A minibinder for the small ribosomal subunit protein bS6

The target was the small ribosomal subunit protein bS6 from a Deltaproteobacteria bacterium.

Target sequence: MRLYENIVIVAPDCTKEEEEELIKRVQGYMERQGAEIVRVDDWGVRKLAYLIKGKDKGHYFFYLLNMDEGAVTGLDKFYRTMDLILRHMFVVADEKAKEFEKPPEPVVFSEVEGETVRE

Starting binder: QEREREIERELERVFERVLEKRRGSAAENFDLLYIVLRRYAGEEDFNERIAKRVVRRFLRRLRRR

Here is the predicted structure of the unmutated complex.
């Protein structure tokens, strides 16, 4: 088993009830995969640099998970079946990851990148 | 000018470590890569404009392949 960071971007326009149901399904699946949920942080709704499924914002959730690589694979596939999950990423946790208890600062895109982000 | 180049090199080093630690079939997504880079960079080594450039450059390389 190893410590992972899992960041999940959820559609910003679902209802509280839909979001709660989504979270229950995700966390239930994590438990069934043998994952231990060490921490869950709500990073709030943030503007996206690119539209994802037509959305310009996303609701970010941070998970610190203790699990094996098989659980990573299972969760990766599970997330792909869920329409309300816009994007996700897994990273092996680093000692620096435990140092950040606050959500990251919001990103400002409009002044630096202009209207297009493709470069 | 020299400070910005030094910051960029530090951010590139941090970003390479992030990339080595990625798992699963996560989409190469700017927002996720940026926020993880931001999370792992120290305050002294972080510049938002430069960090965005580092992430964008990586993503552009992936499109070539």
């Amino acid at each position: 088993m190893r410590l992972y960071e899992n960041i999940v971007i959820v559609a910003p326009d679902c209802t509280k009830e839909e979001e709660e149901e989504l979270i229950k399904r995700v966390q239930g699946y994590m438990e069934r995969q043998g994952a231990e949920i060490v921490r869950v942080d709500d990073w709030g709704v943030r503007k996206l640099a690119y539209l994802i499924k037509g959305k310009d914002k996303g609701h970010y959730f941070f998970y610190l998970l203790n699990m094996d690589e098989g659980a990573v694979t299972g969760l990766d596939k599970f997330y792909r079946t869920m329409d309300l999950i816009l994007r996700h990423m897994f990273v092996v946790a680093d000692e620096k990851a435990k140092e950040f208890e606050k959500p990251p600062e919001p990103v400002v895109f409009s002044e630096v990148e202009g209207e297009t982000v493709r470069e | 000018q020299e400070r910005e180049r030094e910051i960029e090199r530090e951010l590139e080093r941090v970003f390479e470590r992030v990339l080595e630690k990625r798992r699963g079939s996560a989409a190469e997504n700017f927002d996720l890569l940026y926020i993880v880079l931001r999370r792992y960079a120290g305050e002294e080594d972080f510049n938002e404009r430069i960090a965005k450039r580092v992430v964008r450059r990586f993503l552009r390389r992936l499109r070539r392949r």

Every structure and binding change described here was predicted by computation, and none was observed experimentally.

The first step put glutamate in place of the binder's Asp31, glutamine in place of Lys52 and proline in place of Arg60. It yielded a binder predicted to grip far less firmly than its parent, the starting design. No reliable pose emerged. Asp31 had hydrogen-bonded to the backbone of the target's Ala49, and Lys52 to that of its Val108. Arg60 had no lasting contact, but proline there may have disrupted the third helix.

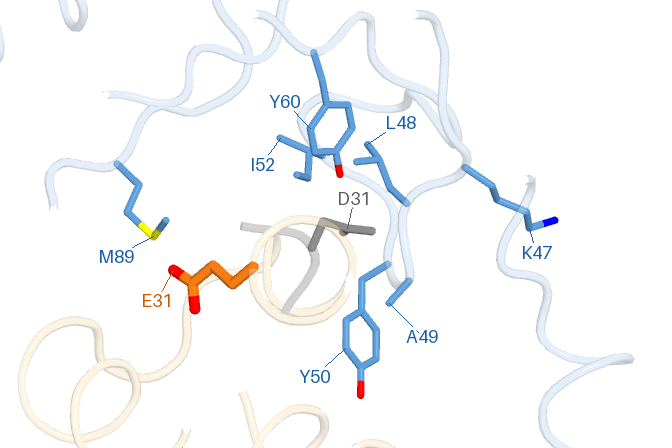
Glutamate in place of Asp31 near the target's Leu48, Ala49 and Tyr50, with the old side chain gray, the new one orange and target residues blue. Only one of the repeated predictions is pictured each time, with dashes for its possible hydrogen bonds; only those that persist from model to model count as bonds in the text.

With leucine in place of both Asp31 and Arg39, and phenylalanine in place of Tyr40, predicted binding suffered severely. The binder could not be placed with confidence. Its Arg39 had formed a salt bridge with the target's Glu5, to which Tyr40 had hydrogen-bonded. The hydrophobic replacements could offer neither these bonds nor Asp31's, a plausible cause of the decline.

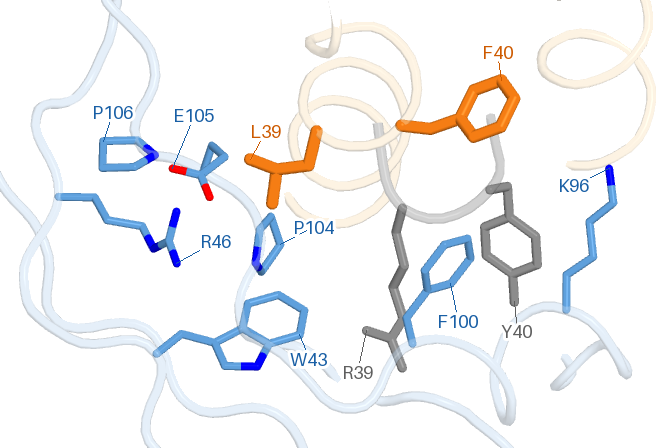
Leucine in place of Arg39 and phenylalanine in place of Tyr40, overlaid on the parent's pose near the target's Trp43, Lys96 and Phe100.

Once glutamate stood in place of Leu33, lysine in place of Arg56 and valine in place of Arg60, expected affinity was much lower. The pose was again uncertain. Only Leu33 had made steady contact, against the target's Met89, and a charged group probably suited that nonpolar side chain poorly.

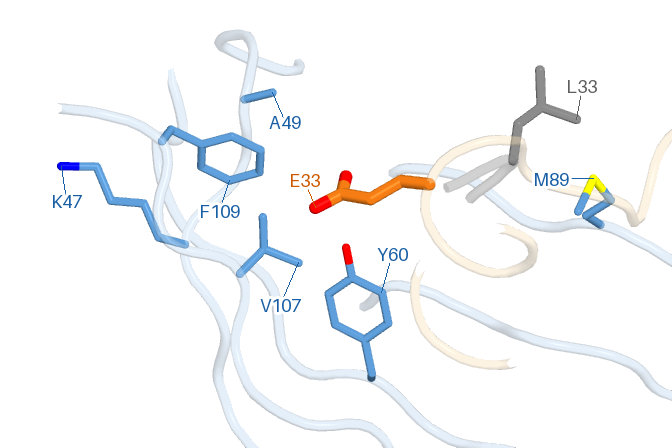
Glutamate in place of Leu33, overlaid on the parent's pose near the target's Ala49, Tyr60 and Met89.

Arginine in place of both Lys21 and Tyr40, with alanine in place of Asn29, gave a binder modelled to hold far less firmly than the parent. There was no dependable complex to inspect. Lys21 had paired with the backbone of the target's Val92 and formed a salt bridge with its Asp94, while Asn29 had leaned on its Arg87. The step could not separate these swaps from the one at Tyr40.

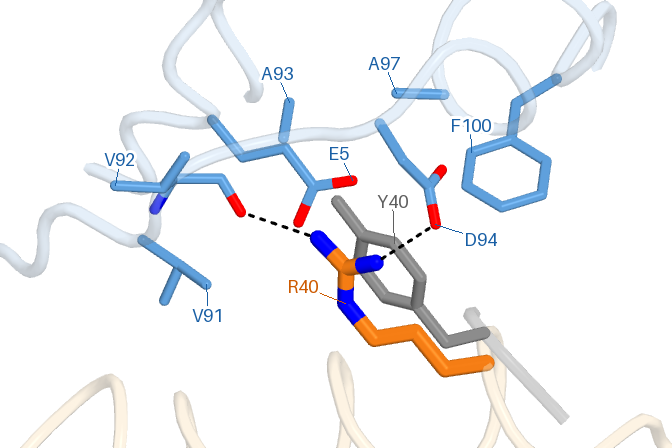
Arginine in place of Tyr40 near the target's Glu5, Val92 and Asp94.

For valine in place of Arg22, serine in place of Ala26 and arginine in place of Tyr40, predicted binding improved, and this design became the parent. Arg40 turned tyrosine's hydrogen bond with the target's Glu5 into a salt bridge and also bonded to the target's Val92 backbone. Where Ala26 had only grazed the target's His88, Ser26 hydrogen-bonded to both its backbone and side chain. The binder's Gly24 and Asn29 gained bonds to the target's backbone too, although Ser25 lost its bonds to the target's Asp76 and Val22 made only faint contact. Fuller pairing along the target's strand may have helped alongside the salt bridge. Evidently Arg40 alone did not account for the previous decline.

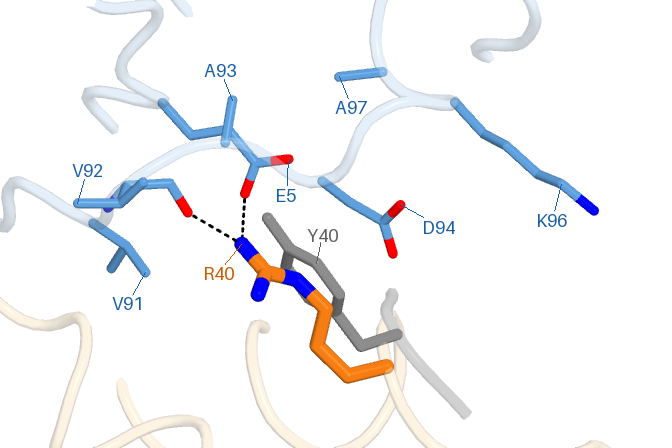
Arginine in place of Tyr40 beside the target's Glu5, Val91, Val92 and Asp94.

After glycine went in place of Glu28, and alanine in place of both Asn29 and Arg63, computed affinity was lower. Asn29 had rested against the target's Arg87 and Met89 and bonded to its His88 backbone, all of which alanine merely brushed. The binder's Asp31 also lost its hold on the target's Leu48 and Ala49. New bonds to the target's Arg87 and relief from a like-charge encounter with its Arg118 apparently did not compensate.

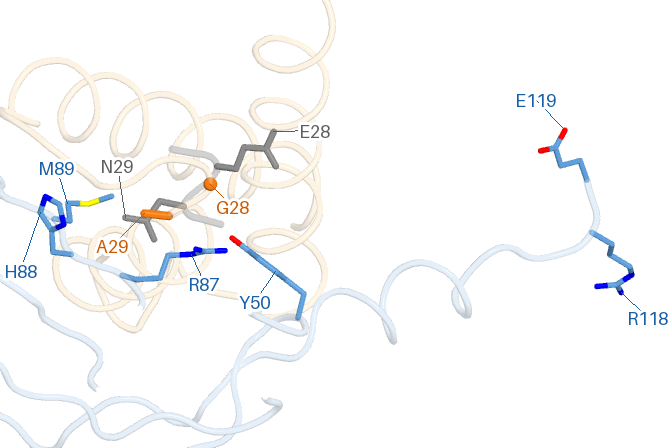
Alanine in place of Asn29 and glycine in place of Glu28 near the target's Tyr50, Arg87, His88 and Met89.

Proline in place of Ser25, valine in place of Leu33 and methionine in place of Arg63 produced a binder with a far weaker predicted grip than the parent's. Pro25 lost serine's backbone bond to the target's Arg80, and neighbouring Gly24 came unpaired from the target's Phe90. Proline lacks an amide hydrogen and restricts the backbone, so it probably distorted this short strand. Both Pro25 and the shorter Val33 also gave up packing on the target's Met89.

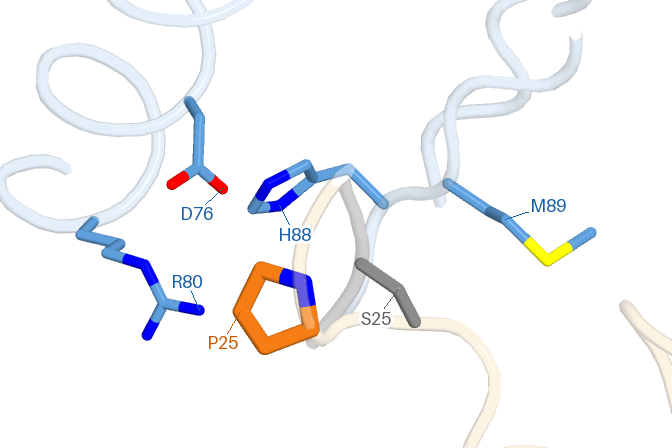
Proline in place of Ser25 near the target's Asp76, Arg80, His88 and Met89.

As for alanine in place of Gly24, proline in place of Ala27 and isoleucine in place of Glu43, modelled binding improved, and these swaps were carried forward in a new parent. Ala24 kept the backbone pairing with the target's Phe90 and added packing against that residue and Asp76. Pro27 bonded through its backbone to the target's Arg87, which alanine had scarcely reached. Sitting in the loop beyond the strand, it may have steadied a useful turn. Position 43 had no lasting contact before or after.

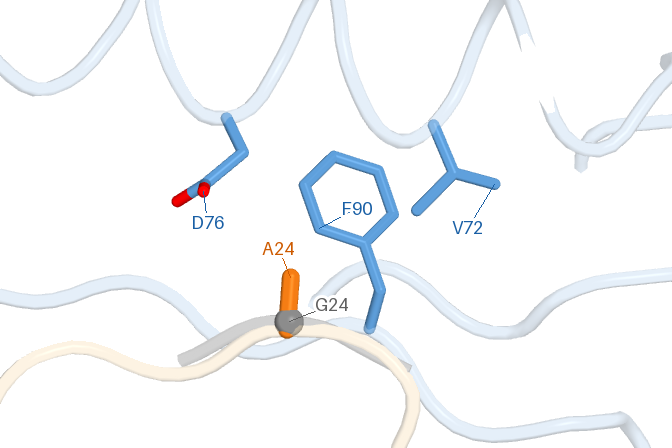
Alanine in place of Gly24 beside the target's Val72, Asp76 and Phe90.

With valine in place of both Leu33 and Ile35, and lysine in place of Arg38, expected affinity fell. Ile35 had spanned the target's Trp43 and Tyr60, whereas valine reached only Trp43. Val33 still met the target's Met89, and Lys38 gained a bond to its Glu105 backbone. Thinner coverage of the aromatic surface was one likely cost.

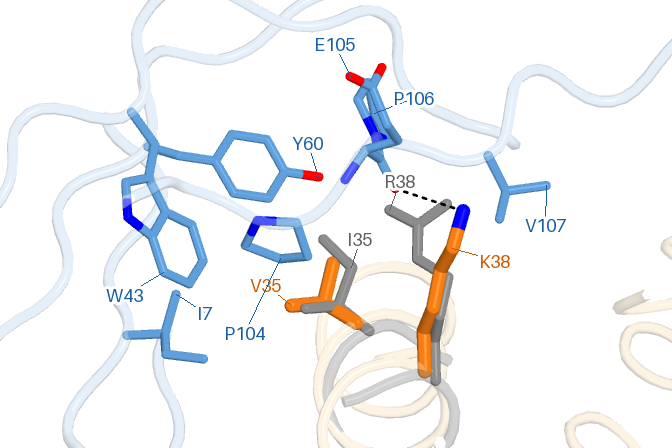
Valine in place of Ile35 and lysine in place of Arg38 near the target's Trp43, Tyr60 and Glu105.

Tyrosine in place of Phe30, aspartate in place of Arg56 and methionine in place of Arg60 yielded a binder predicted to hold much less firmly than the parent. The contacts did not explain this. Tyr30 lay against the target's Ala49 and Tyr50 as phenylalanine had, and the other two positions remained largely clear of the target.

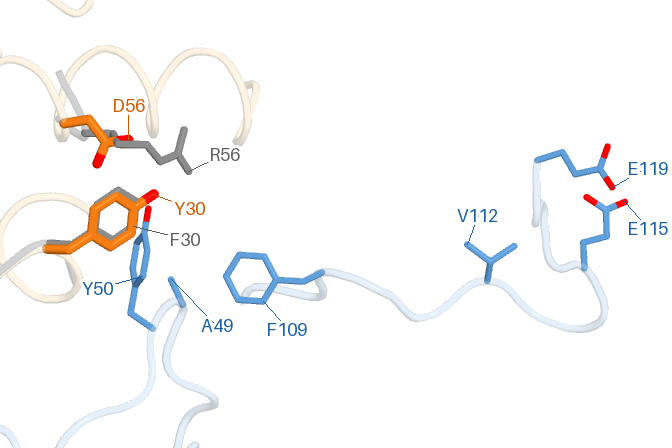
Tyrosine in place of Phe30 and aspartate in place of Arg56 near the target's Ala49, Tyr50 and Phe109.

In the case of threonine in place of Pro27, phenylalanine in place of Leu32 and tryptophan in place of Arg60, computed binding suffered badly. No trustworthy pose was found. Leu32 had nestled among the target's Ile7, Ile9, Tyr60 and Arg87 to Met89. A rigid ring may have fitted that site poorly, though losing the proline could also have loosened the loop.

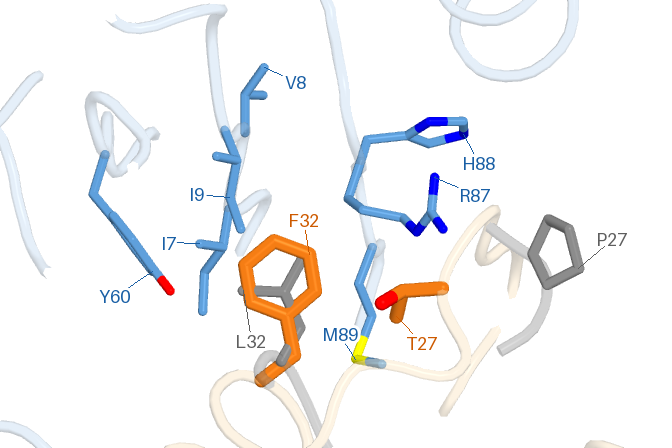
Phenylalanine in place of Leu32 and threonine in place of Pro27 near the target's Ile7, Ile9, Tyr60 and Arg87.

Once the sequence had lysine in place of Arg38, histidine in place of Arg40 and glutamine in place of Arg60, predicted affinity was far lower. His40 kept a hydrogen bond to the target's Glu5 but lost the salt bridge and the contacts with the target's Val92 and Asp94. Shorter and mostly neutral, histidine seemed a poor substitute here. The other two positions made no steady contact.

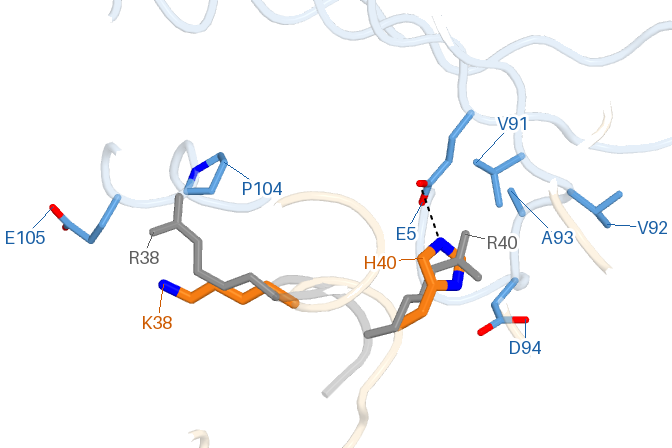
Histidine in place of Arg40 and lysine in place of Arg38 near the target's Glu5, Val92, Asp94 and Glu105.

Threonine in place of Asn29, tyrosine in place of Ile35 and glutamate in place of Arg38 gave a binder expected to grip far more weakly than the parent. Tyr35 actually widened its contacts, reaching the target's Arg46, Pro104 and Val107. However, Thr29 lost asparagine's bond to the target's His88, Ser26 lost a bond to that same residue, and Glu38 brought negative charge near the target's Glu105. These changes may have outweighed the added contacts.

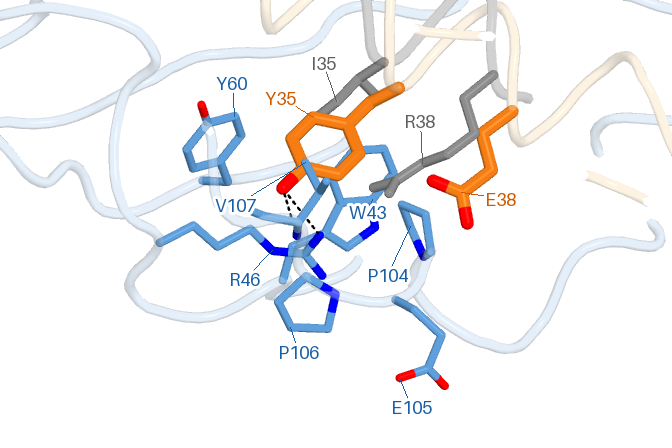
Tyrosine in place of Ile35 and glutamate in place of Arg38 near the target's Trp43, Arg46, Tyr60 and Glu105.

With isoleucine in place of Asn29, tyrosine in place of Phe30 and glutamine in place of Leu32, modelled binding deteriorated sharply. The binder had no well-defined position. Isoleucine could not supply asparagine's side-chain hydrogen bonding, and glutamine presented a polar amide to the largely hydrophobic site that leucine had filled. Either could have contributed.

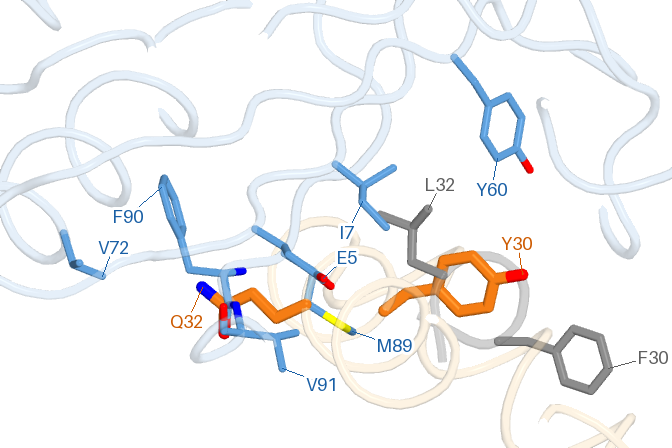
Glutamine in place of Leu32 and tyrosine in place of Phe30, overlaid on the parent's pose near the target's Ile7, Tyr60 and Met89.

When isoleucine went in place of Ala24, tyrosine in place of Phe30 and aspartate in place of Arg38, computed affinity was much lower. No convincing pose resulted. A branched side chain may have crowded the space that alanine occupied against the target's Asp76 and Phe90, but both companion positions had also been changed in earlier steep declines.

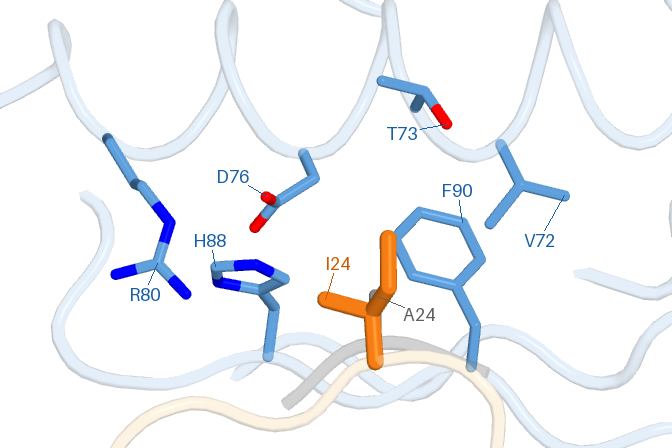
Isoleucine in place of Ala24 near the target's Val72, Asp76 and Phe90.

Valine in place of Ala24, leucine in place of Glu28 and glutamate in place of Asp31 made a binder predicted to hold far less firmly than the parent. Glu31 preserved aspartate's contacts, and Val24 stayed paired with the target's Phe90 while reaching its Val72. Leu28, however, lost the backbone bond to the target's Arg87, and Ser26 and Asn29 each lost bonding to its His88. This suggested that the binder's loop had shifted.

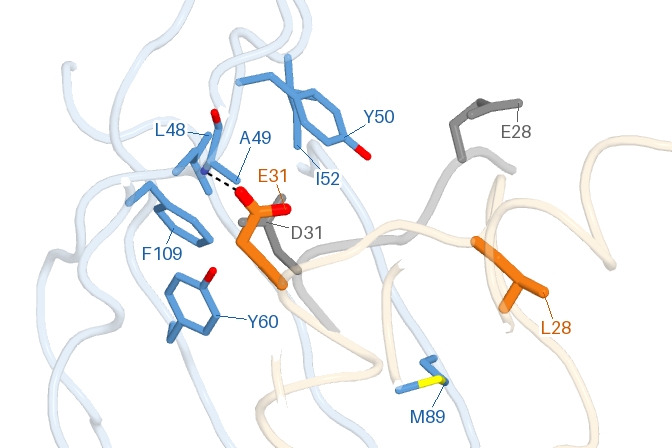
Glutamate in place of Asp31 and leucine in place of Glu28 near the target's Leu48, Ala49, Tyr50 and Met89.

For serine in place of Ala24, alanine in place of Asn29 and methionine in place of Arg38, expected binding suffered heavily. Ser24 added a hydrogen bond to the target's Asp76, and Met38 settled on its Pro104. Ala29 again surrendered asparagine's hold on the target's Arg87, His88 and Met89, and the binder's Phe30 slipped off the target's Ala49. The recurring loss at position 29 made it the leading suspect.

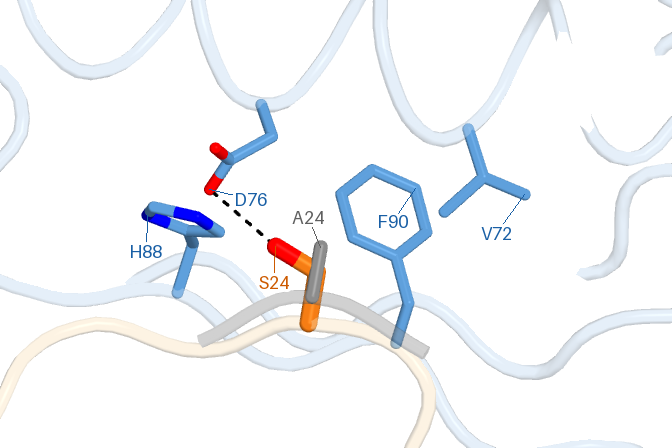
Serine in place of Ala24 beside the target's Val72, Asp76, His88 and Phe90.

The best design overall came from the eighth step and was predicted to bind better than the start, with a confidently modelled interface. It carried Val22, Ala24, Ser26, Pro27, Arg40 and Ile43.

Final binder: QEREREIERELERVFERVLEKVRASSPENFDLLYIVLRRRAGIEDFNERIAKRVVRRFLRRLRRR

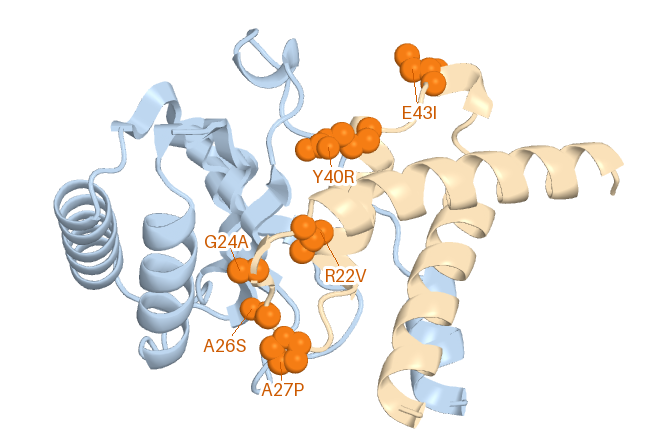
The whole final complex, with the target pale blue, the binder pale orange and the side chains that differ from the start as orange spheres.

The predictions favored a binder whose residues 21 to 29 followed the target's strand from Val92 to Arg87 and hydrogen-bonded along its backbone. The preferred set was a small alanine at binder position 24, serines at 25 and 26, proline at 27 and asparagine at 29. On the second helix, they favored Leu32 against the target's Ile7, Ile9 and Tyr60, Leu33 on its Met89, and Ile35 across its Trp43 and Tyr60. The binder's Phe30 and Asp31 held the target's loop around Ala49, while arginines at 39 and 40 met the charge of the target's Glu5.

The predictions disfavored designs with proline at binder position 25, branched residues at 24, any tested replacement of Asn29, aromatic or polar residues at 32, shorter or charged ones at 33, or a loss of positive charge at 39 or 40. Because swaps always came in groups, these preferences remained inferences, and extra contacts at one position did not guarantee better predicted binding.